An antibody against this site on an anti-sigma factor antagonist faces a mixed chemical problem. The surface, built from helices and loops, sets nonpolar side chains among charged ones, and a binder must shield the former from water without burying the latter unpaired.

The target sequence: MIITKTTDGTSLTLVLEGRLDTMTAPQLESELRDSIEGIDKLFLDFASLEYISSAGLRILLSTQKIMNKQGSMVIRNANEGVMDIFDITGFADILTIE

The starting antibody Fv, heavy and light variable domains: VH: QVQLVQSGAEVKKPGASVKVSCKASGYGLTDVQMNWMRQAPGQGLEWMGWIAPLIDRAKYADKFQGRVTFTLDTSISTAYMELSRLRSDDTAVYYCARIDFFSPDKEYWGQGTLVTVSS VL: DVVMTQSPLSLPVTLGQPASISCRSSQSLVSSFGVSRLHWYLQKPGQSPQLLIYKASNRVSGVPDRFSGSGSGTDFTLKISRVEAEDVGVYYCMQDLQSVPTFGQGTKLEIK

All structures and binding outcomes here come from computer prediction, and none is measured. Numbering runs sequentially along each chain and follows no antibody convention. Each variant is made from the incumbent, the best design so far, and compared with it.

Heavy L54→V, in CDR-H2, is expected to reduce affinity. Valine is shorter than leucine and branches closer to the backbone. Neither the starting design nor this variant can be placed reliably on the target, so no particular contact accounts for the loss. Leucine stays.

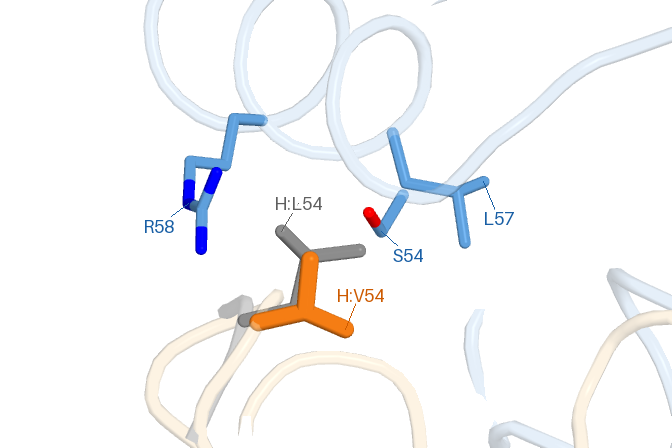
Heavy L54→V near target S54, L57 and R58, with the old binder laid onto the new pose, the old side chain gray, the new one orange and target residues blue. Throughout, dashed lines are the polar contacts of just the one model drawn; the discussion ignores those that don't recur across predictions.

Light R37→S, in CDR-L1, leaves predicted affinity about the same. A long cationic side chain gives way to a small hydroxyl-bearing one, but the binding orientation remains uncertain and the role of the charge cannot be read. The incumbent stands.

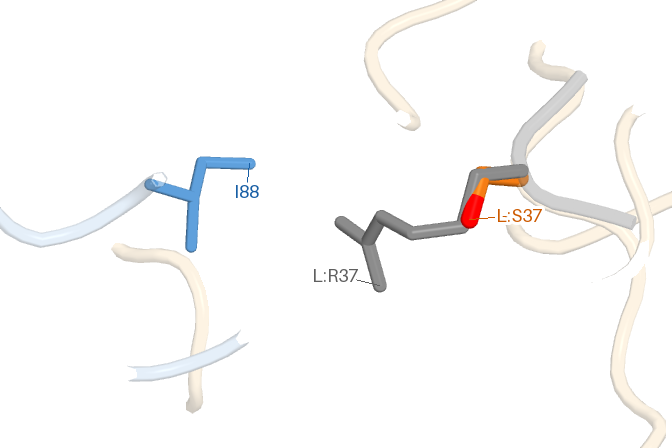
Light R37→S, shown with target I88.

For light S32→G, in the same loop, the predicted effect is negative. Glycine allows the backbone more freedom, which may make the loop costlier to order, although no dependable complex is available to support that inference. Serine is retained.

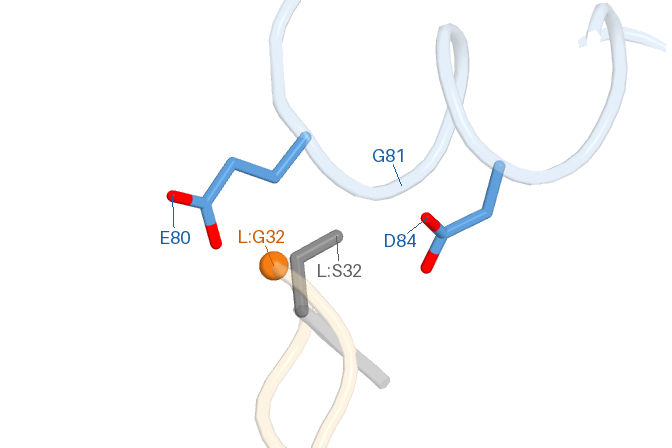
Light S32→G near target E80, G81 and D84.

Light F33→I is expected to reduce affinity and is set aside. This CDR-L1 position stays hydrophobic while exchanging a flat ring for a smaller, branched group. Size or shape may matter, but the modelled placement is too doubtful to identify a lost contact.

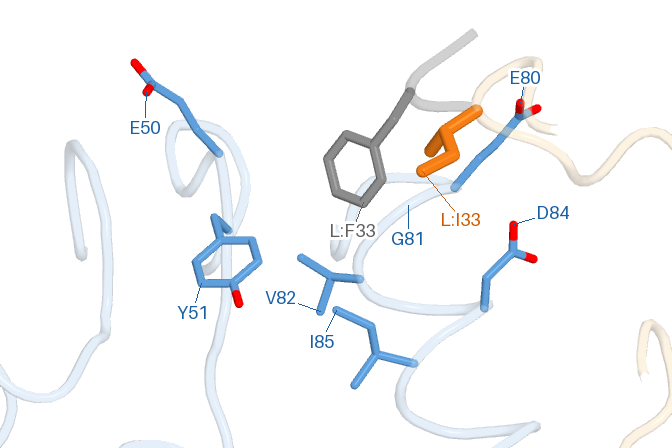
Light F33→I among target residues including Y51, E80, D84 and I85.

Light R37→N has a negative predicted effect, so arginine remains. Loss of charge alone is an unlikely explanation, since serine also removes it and is tolerated. With the complex still poorly defined, the difference is unexplained.

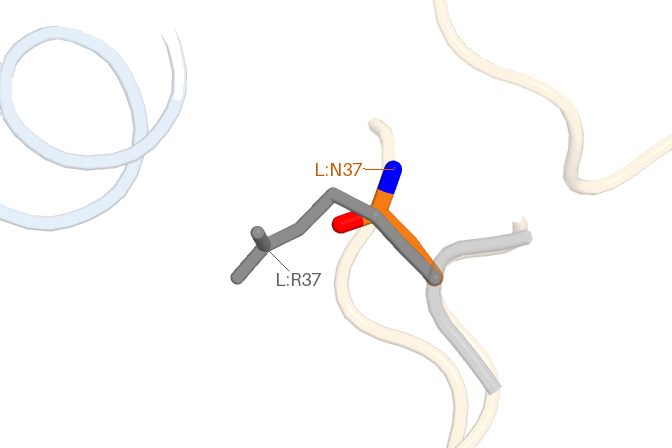
Light R37→N, with the old binder laid onto the new pose and no target residue close enough to draw.

Heavy A52→V, in CDR-H2, is expected to enhance affinity greatly. The antibody now adopts a well-defined position in the model, with heavy V52 resting against target T89. Valine's additional methyl groups plausibly fill space beside the threonine, whose own methyl group offers a nonpolar partner. This variant becomes the incumbent.

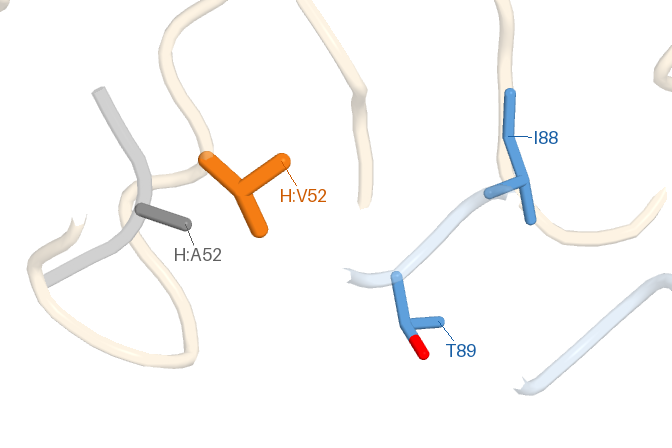
Heavy A52→V beside target I88 and T89.

With heavy V52→Q, the predicted effect is strongly negative. Glutamine replaces the packing against target T89 with a hydrogen bond to its backbone. Elsewhere, heavy F101 leaves target T89 and picks up D84 and I85, and heavy F102 reaches target Y51. Heavy I99 loses target I88, and light K55 loses its salt bridge to target E80. The longer, polar side chain apparently shifts the interface at a cost that the hydrogen bond cannot repay. Valine is kept.

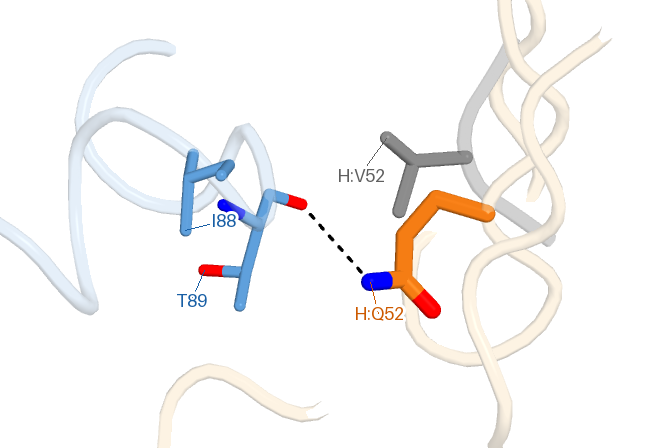
Heavy V52→Q beside target I88 and T89.

Heavy F101→S, in CDR-H3, is expected to reduce affinity sharply. The incumbent's phenyl ring lies against target I88 and T89, whereas the serine variant has no trustworthy binding orientation. The ring probably helps anchor the antibody on a patch that serine is too small and polar to cover, and it stays.

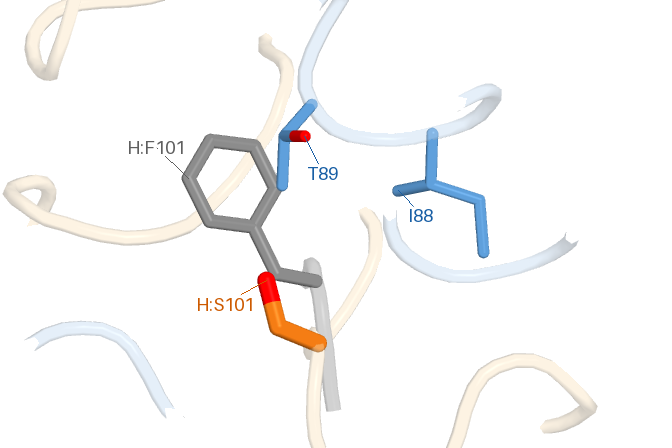
Heavy F101→S, shown with target I88 and T89.

At the adjacent position, heavy F102→Y is roughly neutral in its predicted effect. Phenylalanine touches target S53, S54 and I85; tyrosine lies against Y51 and I85 and hydrogen-bonds to the backbone of I52 and S54. Meanwhile heavy R57 trades a salt bridge with target D93 for contact with I94, and light V35 loses target E80. These gains and losses may cancel, and the substitution is not adopted.

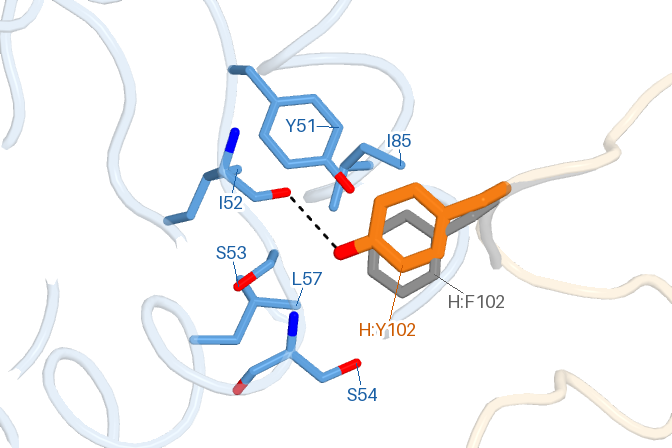
Heavy F102→Y among target Y51, I52, S53, S54, L57 and I85.

The predicted effect of light S31→N, in CDR-L1, is positive. Neither residue touches the target consistently, so direct contacts do not explain the gain. The amide might influence the shape of the loop. Light N31 is carried forward alongside heavy V52.

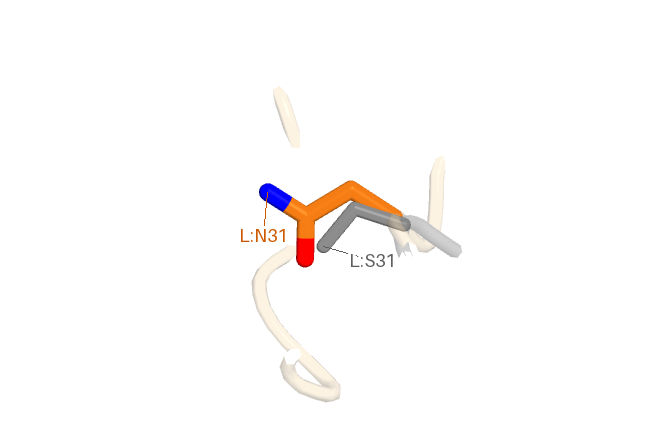
Light S31→N, with no target residue close enough to draw.

Light V100→P, in CDR-L3, makes no appreciable difference to expected affinity. Neither side chain holds a lasting contact with the target, and the loop seems to accept proline's backbone restraint without benefiting from it. The incumbent is unchanged.

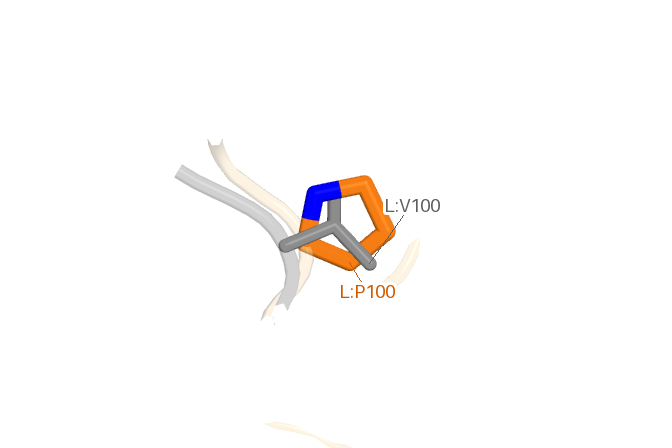
Light V100→P, with no target residue in range.

Heavy K59→Y, in CDR-H2, is expected to reduce affinity. Lysine forms a salt bridge with target D93, while tyrosine finds no regular partner. The likely cause is removal of a complementary charge with no packing in return. Lysine is retained.

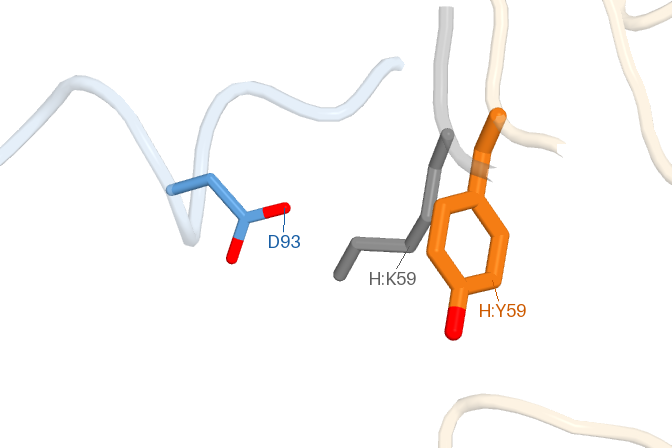
Heavy K59→Y near target D93.

For heavy L54→F, predicted affinity is essentially level, and leucine stays. Both side chains nestle against target L57, R58 and F91. This patch appears to accept either large hydrophobic residue, and the ring gains no new partner.

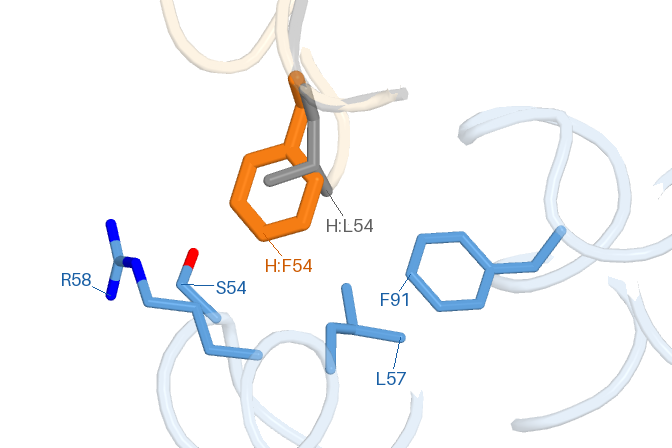
Heavy L54→F beside target S54, L57, R58 and F91.

Heavy P53→E, also in CDR-H2, is expected to enhance affinity. Neither proline nor glutamate engages the target persistently, so the contacts give no explanation. Because the position lies between heavy V52 and L54, releasing proline's constraint may help these neighbours settle. The substitution joins the incumbent.

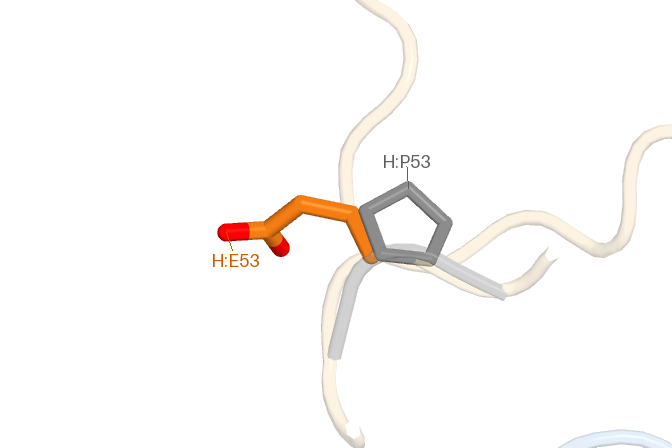
Heavy P53→E, with no target residue near enough to show.

Heavy F101→N has a strongly negative predicted effect. Asparagine still touches target I88 but loses T89, and heavy I99 also parts from target I88. Heavy F102 gains target Y51 and I52, while the salt bridge to target D93 passes from heavy K59 to heavy R57. As with serine, a smaller polar group seems unable to replace the ring's broad nonpolar face. Phenylalanine remains.

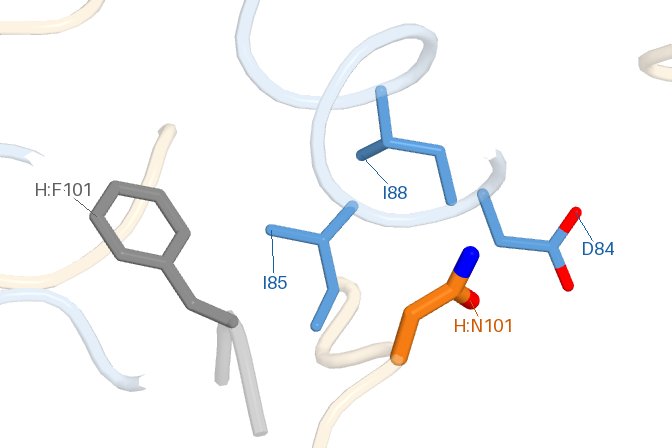
Heavy F101→N near target D84, I85 and I88, with the old binder laid onto the new pose.

Light V100→P, now made in the presence of heavy E53, leaves predicted affinity about where it is. Once again neither residue keeps in touch with the target, and valine is retained.

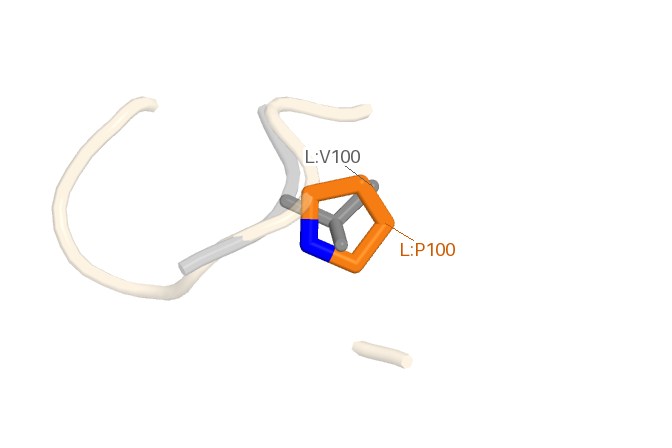
Light V100→P in close-up, with no target residue near enough to draw.

The best design overall is heavy A52→V + heavy P53→E + light S31→N. Together these substitutions are expected to enhance affinity greatly over the start, and the interface is modelled with confidence.

Its sequence: VH: QVQLVQSGAEVKKPGASVKVSCKASGYGLTDVQMNWMRQAPGQGLEWMGWIVELIDRAKYADKFQGRVTFTLDTSISTAYMELSRLRSDDTAVYYCARIDFFSPDKEYWGQGTLVTVSS VL: DVVMTQSPLSLPVTLGQPASISCRSSQSLVNSFGVSRLHWYLQKPGQSPQLLIYKASNRVSGVPDRFSGSGSGTDFTLKISRVEAEDVGVYYCMQDLQSVPTFGQGTKLEIK

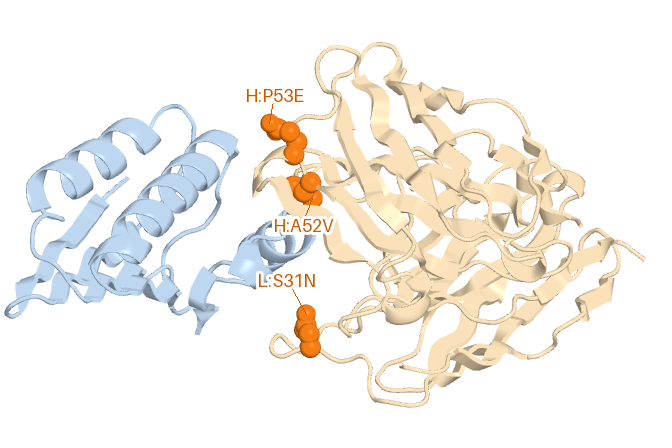
The whole final complex, with the target pale blue, the binder pale orange and the side chains that differ from the start as orange spheres.

The predictions favor, above all, close nonpolar packing on target I88 and T89. Heavy position 52 does best with compact, branched valine, alanine seeming too small and glutamine too long or polar. Heavy position 101 calls for a large hydrophobic group such as phenylalanine, with heavy I99 and Q33 also meeting target I88. Around this centre there is more latitude: heavy position 54 takes leucine or phenylalanine against target L57, R58 and F91, and heavy position 102 takes phenylalanine or tyrosine against target I85. Light F33 lies against target N79, E80 and M83 in the final model.

Opposite charges complete the modelled interface. Lysine is favored over tyrosine at heavy position 59, facing target D93. Heavy D31 pairs with target R58, light K55 with target E80 and D84, and light R37 with target D84, although no variant establishes what these pairs contribute. Away from direct contact, heavy E53 and light N31 are favored for uncertain reasons. The predictions weigh most heavily against putting polar side chains at heavy positions 52 and 101, even when the exchange offers a new hydrogen bond.